# Mutational analysis of a minibinder against an Agaricomycetes YDG domain-containing protein

Target, a YDG domain-containing protein from Agaricomycetes: MGRFEDLRKRIMGNKDLYPQDLQDESDKRFGEIPGIPVFSTWDNREEMRKAKMHVVTTAGIAGSQDGAYSIVLSGGYVDDSDDGDFISYTGAGGTEGRDDSFGGDRSHRIDQTFSHPHNRALKKSAEMGKPVRVIRGAALKSKYAPSFGYRYDGLYNVIRTYETKGKEGHIVCKFELKRQEGQPPLPIRRVL

Starting binder: SKIVPFHVRDSYGYEYYLEIERDKNGNATVTVEDVQGNLSEDQFLDALYEIAFTVQEALGLKQLPRSEIKIEKLGKYKRRIYLPN

Modelled complex:
Amino acid sequence: MGRFEDLRKRIMGNKDLYPQDLQDESDKRFGEIPGIPVFSTWDNREEMRKAKMHVVTTAGIAGSQDGAYSIVLSGGYVDDSDDGDFISYTGAGGTEGRDDSFGGDRSHRIDQTFSHPHNRALKKSAEMGKPVRVIRGAALKSKYAPSFGYRYDGLYNVIRTYETKGKEGHIVCKFELKRQEGQPPLPIRRVL
Amino acid sequence: SKIVPFHVRDSYGYEYYLEIERDKNGNATVTVEDVQGNLSEDQFLDALYEIAFTVQEALGLKQLPRSEIKIEKLGKYKRRIYLPN
């Protein structure tokens, strides 16, 4: 029991604190962004934010109490997997001194929970059937990763959420995503 | 931005008045008042860092270590913690 455990619970339950970085109505859009077709690309996260594709610059999940609007697959968690139309995405939290949704080598030091705001957003999307925009970054270790920058790969649904023991021995939150039908087939990175 | 107040009692029985505010970029400012006025300077500082860690975790902010957290003294019983997103 933490010294300020009651405060923690009350913060997590307070809608006025989540998410304050999504104040503009245009930042709270589920589904496609008008005028931006599947497979549009950006050089960096700031350009995606300006385009409203992924409206936060550091977190891998952009969402609110209503659900997750978008996620970025850019690597960094050993427990992620990418099978194109099916993704196993590892939630936020549990990493020491690092942003928990970004690429690079990270170690989970404590368990993740569905109480974390980003994980709660994805779980809400699963419960409510909300579409999630999926963006792949070039650093992602996947044959579906773009060669450069970031690429919008269409709408997915969160079809399963669960907790499991990660490869580093701590509980992680997992989100299984399935690509919606009727979208253009995903490009595969060619090795030349 | 909206200021959200909290009346807080920690596990040791000390009481605080907190106000949490987030700006448009998601950065948080936490203003903390020692309501009882019975914490030593060192006890108050320890409490402020514990509050900072709690807020960083709860809001999914950047998880700064103690050495990187900026705390401003506003008065004998009042501090402001700056927590970037």

All structures and mutational effects described here are computed predictions, not measurements.

## Asp34→Phe and Glu57→His

In the starting binder, the initial reference, strand residue Asp34 has no steady target contact, and helix residue Glu57 grazes target Arg8. When both mutations are applied, contact with the target should strengthen, and this mutant becomes the reference.

The binder shifts, and His57 rests against target Leu155, Gln180 and Gln183 while hydrogen-bonding to the Glu181 backbone. Binder Ala47 reaches target Phe4, and binder Gln63 reaches target Pro131 and Gln180. Phe34 makes no steady contact, so the histidine, able both to pack and to hydrogen-bond, is the likelier cause.

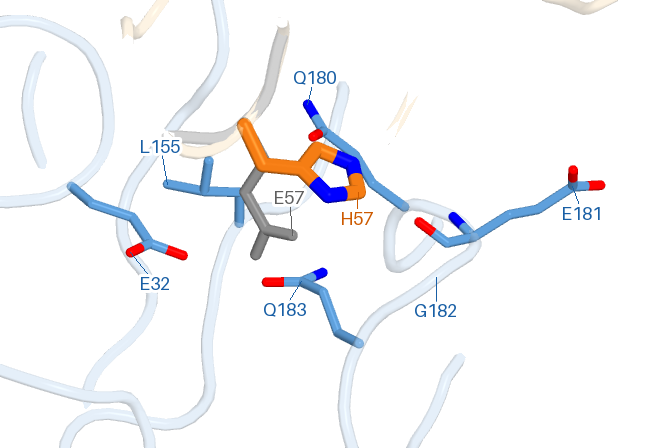
Glu57→His near target Leu155, Gln180, Glu181 and Gln183, with the old side chain gray, the new one orange and target residues blue. In every panel, a dashed line is a polar contact in that particular model; a bond that most other predictions lack is treated as absent in the text.

## Val8→Leu and Leu61→Tyr

Binder Val8, on the first strand, contacts target Phe4 and Leu7, while loop residue Leu61 brushes target Pro131. Following these mutations, the complex shows impaired predicted binding.

Leu8 keeps the same partners, and Tyr61 only skims target Thr58. The binder moves, gaining contacts elsewhere, but His57 loses target Leu155 and Glu181. Either larger side chain may disturb the fit.

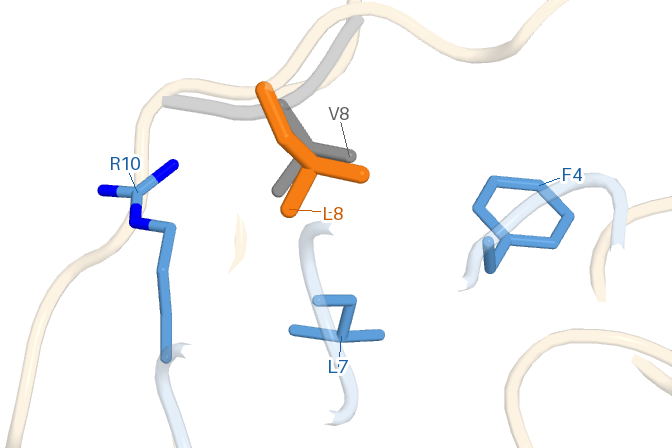
Val8→Leu with target Phe4, Leu7 and Arg10.

## Phe6→Trp and Ile51→Trp

The binder's first strand sets Phe6 against target Leu7, Arg10, Ile11 and Leu17, and its helix sets Ile51 against target Phe4. For this variant, binding probably deteriorates sharply.

No reliable complex is predicted. The bulky indole rings may overfill this largely hydrophobic contact.

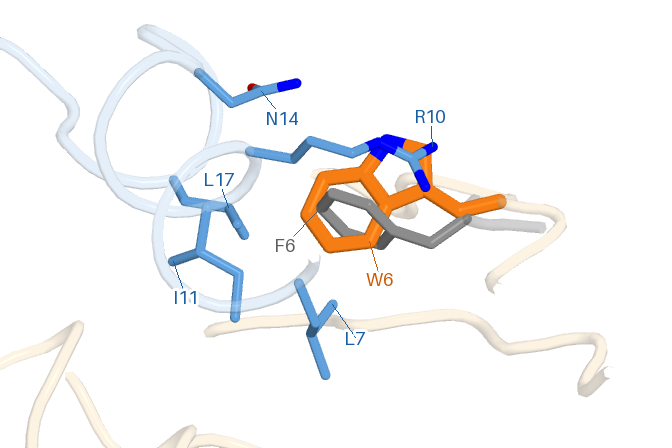
Phe6→Trp with target Leu7, Arg10, Ile11 and Leu17.

## Phe6→Leu and Ala58→Glu

Binder Phe6 covers the patch around target Leu7, while helix residue Ala58 touches target Ile11 and Met12 and forms a backbone hydrogen bond to Tyr18. With both mutations applied, contact should weaken.

Leu6 barely reaches the target. Glu58 keeps Ile11 and the Tyr18 bond but trades Met12 for Arg8, and binder His57 loses target Leu155 and Glu181. Leucine may underfill the ring's space, and glutamate may suit its nonpolar neighbors poorly.

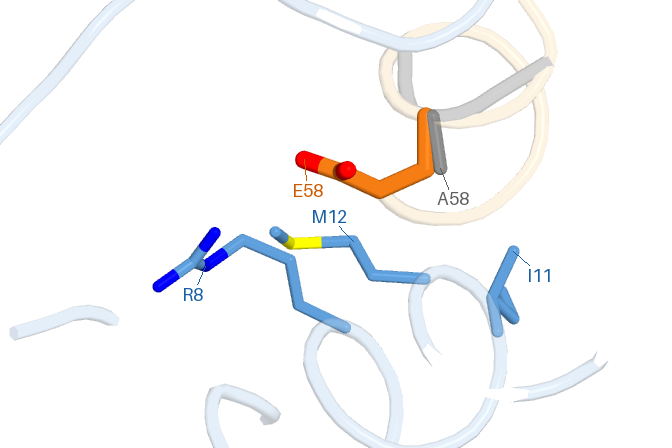
Ala58→Glu with target Arg8, Ile11 and Met12.

## Arg22→Met and Ala47→Asn

Binder Arg22, on the second strand, lies against target Leu17 and hydrogen-bonds to its backbone; helix residue Ala47 touches target Phe4. Following these mutations, modelled binding is severely impaired.

The binder's placement becomes uncertain. Methionine cannot donate arginine's hydrogen bond, and asparagine brings a larger, polar group to an aromatic ring; either could matter.

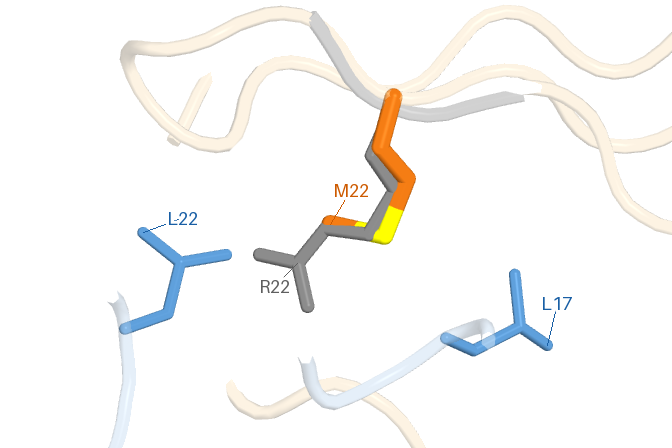
Arg22→Met with target Leu17 and Leu22.

## Ile51→Leu and Ala58→Glu

On the binder helix, Ile51 meets target Phe4, and Ala58 meets target Ile11, Met12 and Tyr18. For this variant, binding probably deteriorates greatly.

No dependable pose emerges. Glu58 allowed one when paired with Leu6, which suggests that position 51 is sensitive to branching as well as size.

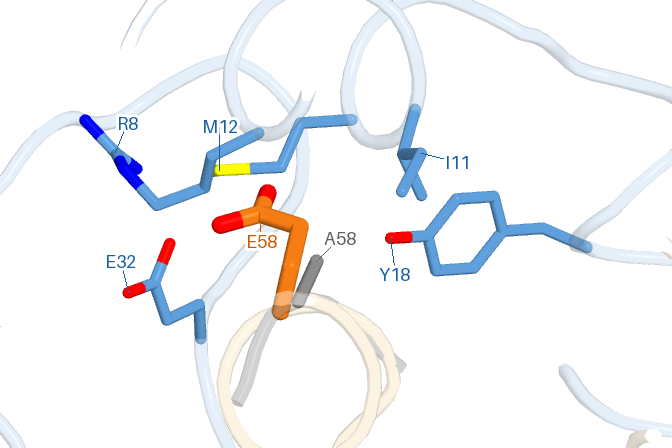
Ala58→Glu with target Arg8, Ile11, Met12 and Tyr18.

## Phe6→Tyr and Ala47→Tyr

Binder Phe6 sits among target Leu7, Arg10, Ile11 and Leu17, and binder Ala47 adjoins target Phe4. When both become tyrosine, contact should weaken markedly.

The complex cannot be modelled with confidence. A hydroxyl at position 6 may be costly to bury, and position 47 may lack room for a ring.

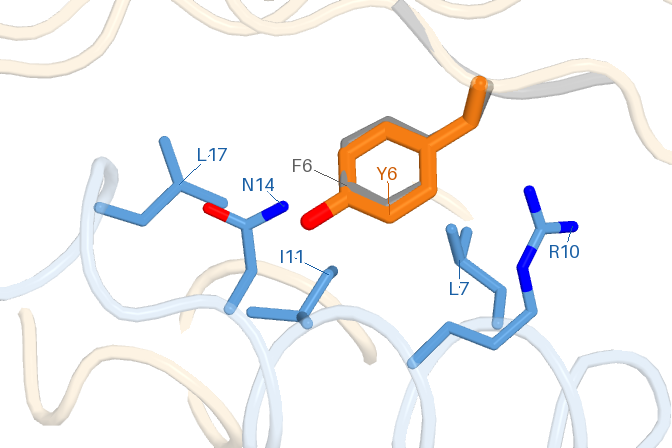
Phe6→Tyr with target Leu7, Arg10, Ile11 and Leu17.

## His7→Leu and Gln63→Tyr

Binder strand residue His7 hydrogen-bonds through its backbone to target Arg10. Loop residue Gln63 contacts target Pro131, Asn157 and Gln180, hydrogen-bonding to the last. Following these mutations, predicted binding is greatly improved, and this mutant becomes the reference, retaining Phe34 and His57.

Leu7 preserves the backbone bond. Tyr63 lies against target Asn157, Gln180 and Glu181, hydrogen-bonds to the side chain and backbone of Glu181, and pairs backbones with Gly129. Binder His57 also gains target Glu32. Tyrosine's broad ring and hydroxyl plausibly suit these polar loops, although Leu7 may contribute.

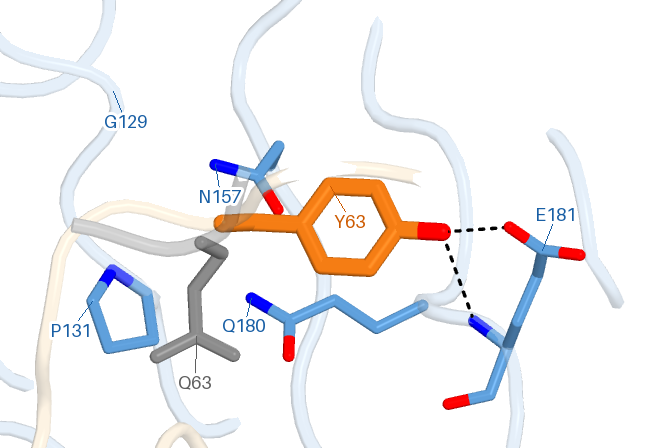
Gln63→Tyr with target Gly129, Asn157, Gln180 and Glu181.

## Asn38→Thr and Tyr63→Gln

Binder loop residue Asn38 makes no steady target contact, whereas Tyr63 engages target Gly129, Asn157, Gln180 and Glu181. For this variant, binding probably deteriorates substantially.

Neither new residue holds a steady contact. Binder Glu50 loses its salt bridge to target Arg3, and binder His57 its hydrogen bond to target Gln180. Because Leu7 remains, this points to Tyr63 as an anchor, though Thr38 could share responsibility.

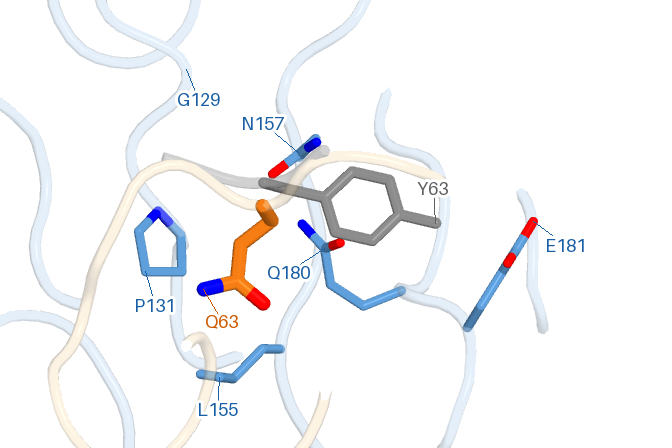
Tyr63→Gln with target Gly129, Asn157, Gln180 and Glu181.

## Ser11→Met and Arg22→Thr

Binder loop residue Ser11 touches target Arg3 and pairs backbones with it, while binder Arg22 bonds to the target Leu17 backbone. With these mutations applied, contact should weaken considerably.

No credible pose results. Threonine is probably too short to replace arginine, and methionine may disturb the loop at Arg3.

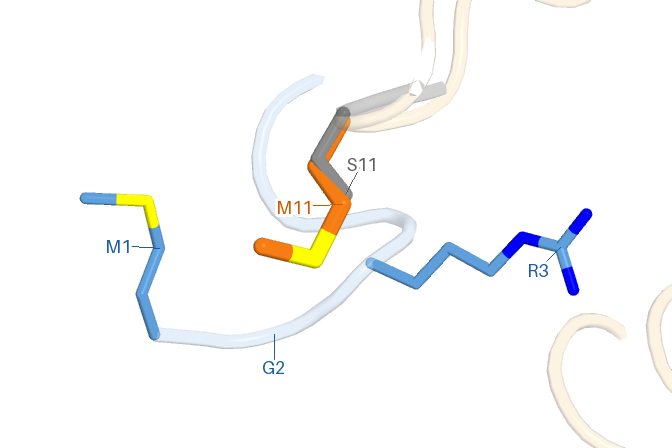
Ser11→Met with target Met1, Gly2 and Arg3.

## Arg22→Asp and Leu59→Met

Binder Arg22 and helix residue Leu59 both contact target Leu17, and Leu59 also meets target Ile11 and Tyr18. Following these mutations, computed binding is heavily impaired.

The bound arrangement is unresolved. Aspartate cannot donate a hydrogen bond to a backbone carbonyl, and flexible methionine may fit less snugly than leucine.

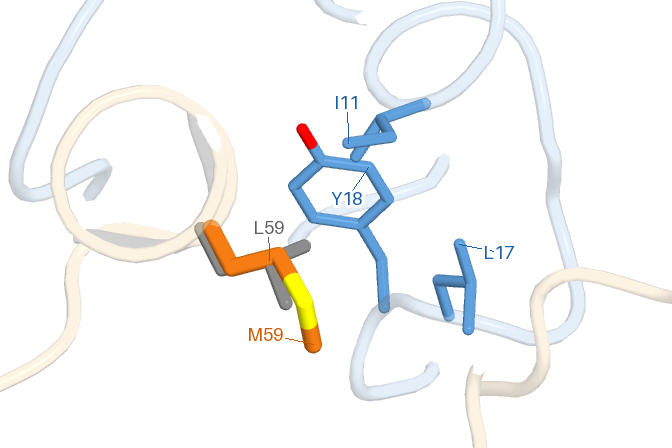
Leu59→Met with target Ile11, Leu17 and Tyr18.

## Tyr16→Met and Arg22→Met

On the binder's second strand, Tyr16 hydrogen-bonds to target Arg3 and contacts Phe4, while Arg22 holds target Leu17. For this variant, binding probably deteriorates sharply.

The prediction yields no trustworthy complex. Both mutations remove hydrogen-bonding groups, which nonpolar packing apparently cannot replace.

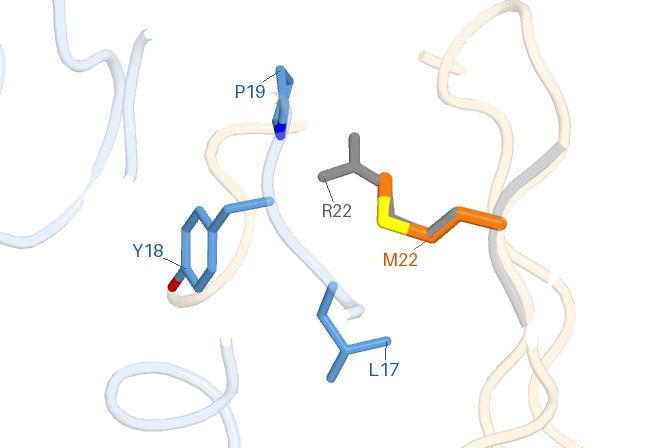
Arg22→Met with target Leu17, Tyr18 and Pro19.

## Lys2→Arg and His57→Glu

Binder Lys2, near the N-terminus, has no steady contact in the reference. Binder His57 touches target Glu32, Leu155, Gly182 and Gln183 and hydrogen-bonds to Glu32, Gln180 and Glu181. When both mutations are applied, contact should weaken greatly.

Arg2 forms a salt bridge with target Asp16, but Glu57 merely grazes target Arg8. The binder shifts, losing contacts at target Gly129, Lys130 and Glu181. A carboxylate is plausibly unwelcome near target Glu32 and Glu181, consistent with the first mutant.

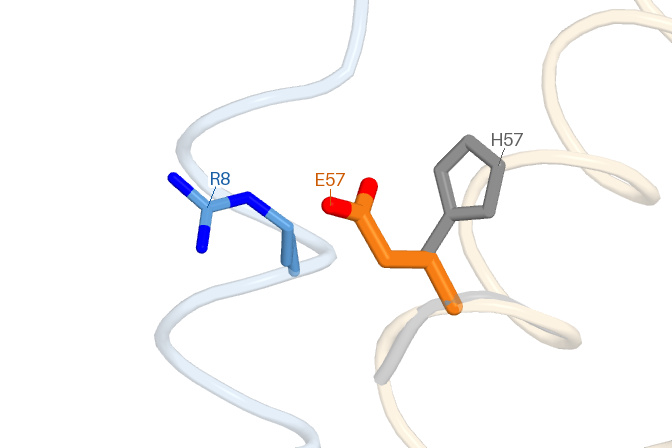
His57→Glu with target Arg8.

## Asp10→Ala and Leu59→Lys

Binder strand residue Asp10 forms a salt bridge with target Arg3 and touches Phe4; binder Leu59 contacts target Ile11, Leu17 and Tyr18. Following these mutations, predicted binding is severely impaired.

The binder has no well-defined placement. Removing a charge pair and introducing a charge among hydrophobic residues are both plausible causes.

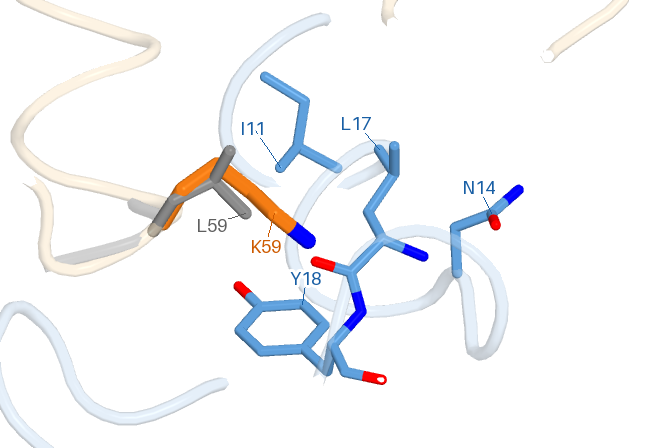
Leu59→Lys with target Ile11, Leu17 and Tyr18.

## Phe53→Lys and Tyr63→Gln

Binder helix residue Phe53 rests on target Glu181, to which binder Tyr63 hydrogen-bonds. For this variant, binding probably deteriorates markedly.

Lys53 only brushes target Glu181 and Gly182, despite its charge complementing the glutamate, and Gln63 retains just Gln180. The salt bridge from binder Glu50 to target Arg3 again disappears. Aromatic rings seem to support this target loop better than flexible polar chains.

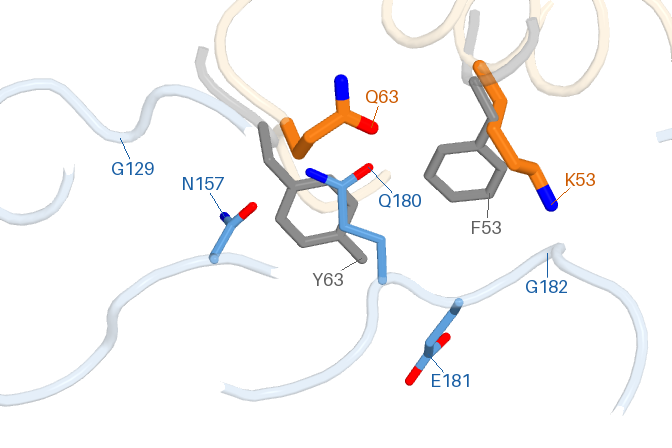
Phe53→Lys and Tyr63→Gln with target Asn157, Gln180, Glu181 and Gly182.

## Glu50→Lys and His57→Tyr

On the binder helix, Glu50 pairs with target Arg3 and touches Phe4, while His57 sits among target Glu32, Leu155 and Gln180 to Gln183. With these mutations applied, contact should weaken substantially.

No reliable pose is found. Lysine may repel Arg3, and tyrosine may be too long for the histidine site.

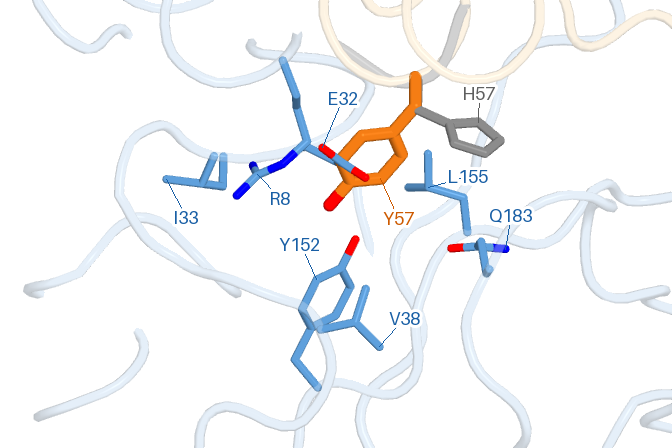
His57→Tyr with target Arg8, Glu32, Leu155 and Gln183.

## Ala47→Met and Ala58→Trp

Binder Ala47 faces target Phe4, and binder Ala58 faces target Ile11, Met12 and Tyr18. Following these mutations, modelled binding is greatly impaired.

The complex becomes uncertain. As with earlier enlargements at these positions, the helix may lie too close to the target to accommodate extra bulk.

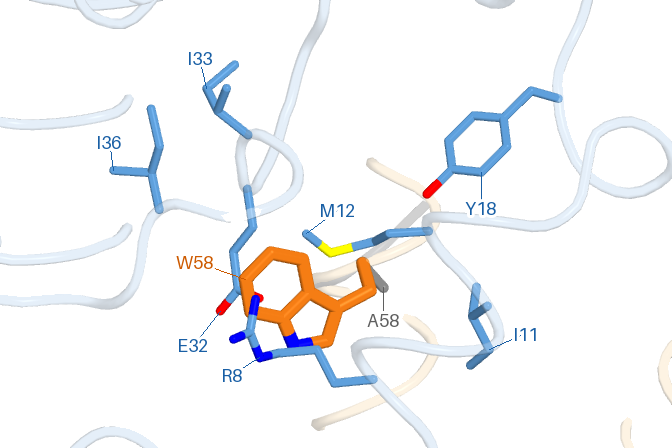
Ala58→Trp with target Arg8, Ile11, Met12 and Tyr18.

## Phe6→Leu and Lys62→Pro

In the reference, binder Phe6 contacts target Leu7 and Arg10, and loop residue Lys62 touches target Gly129. For this variant, binding probably deteriorates considerably.

Leu6 keeps only Arg10, and Pro62 has no steady contact. The binder shifts, separating its Phe53 from target Glu181 and its His57 from target Glu32. Leucine may again underfill the site, while proline may constrain the loop carrying Tyr63.

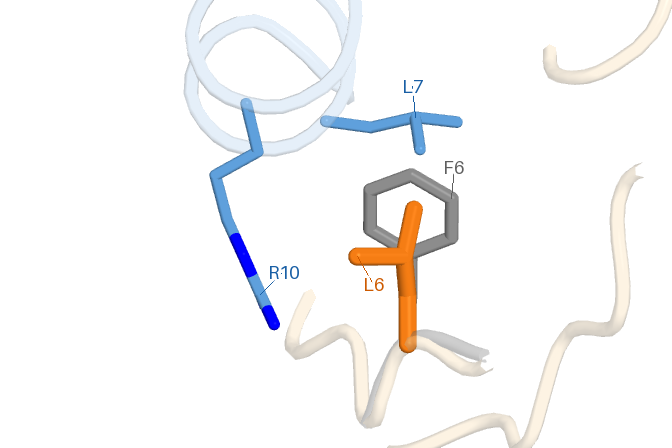
Phe6→Leu with target Leu7 and Arg10.

## The final design and what the predictions favor

The best design carries His7→Leu, Asp34→Phe, Glu57→His and Gln63→Tyr. Its interface is confidently modelled, and its predicted binding is far better than that of the starting binder.

Final binder: SKIVPFLVRDSYGYEYYLEIERDKNGNATVTVEFVQGNLSEDQFLDALYEIAFTVQHALGLKYLPRSEIKIEKLGKYKRRIYLPN

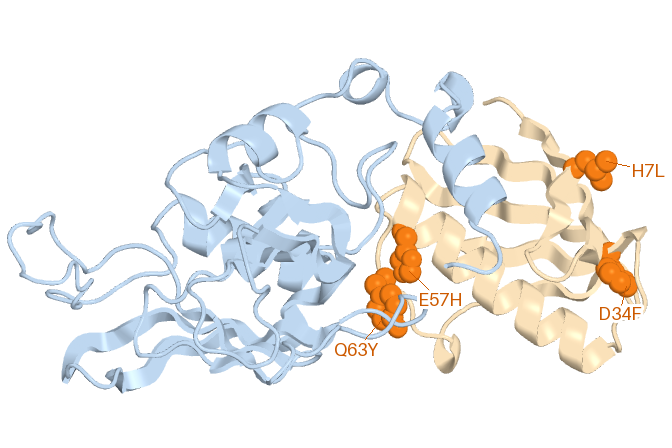
The final complex, with the target pale blue, the binder pale orange and side chains that differ from the start as orange spheres.

Because the mutations were made in pairs, individual preferences remain inferences. Against the target's hydrophobic Phe4, Leu7, Ile11, Met12 and Leu17, the predictions favor closely fitted binder side chains: Phe6, Val8, Ile51 and Leu59, with small alanines at 47 and 58. Around this patch, they favor acidic Asp10 and Glu50 and hydrogen-bonding Tyr16 facing target Arg3, and a long donor, Arg22, reaching the target Leu17 backbone.

At the target loops around Glu32, Gly129 and Gln180 to Gln183, they favor rings on the binder: Phe53 for packing, and His57 and Tyr63 for both packing and hydrogen bonding. Binder position 7 bonds through its backbone and position 34 makes no steady contact, so neither shows a clear side-chain requirement.

The predictions argue against adding bulk or charge to the hydrophobic patch, shrinking Phe6, removing the partners of target Arg3, replacing Arg22, or exchanging the loop-facing rings for flexible polar side chains.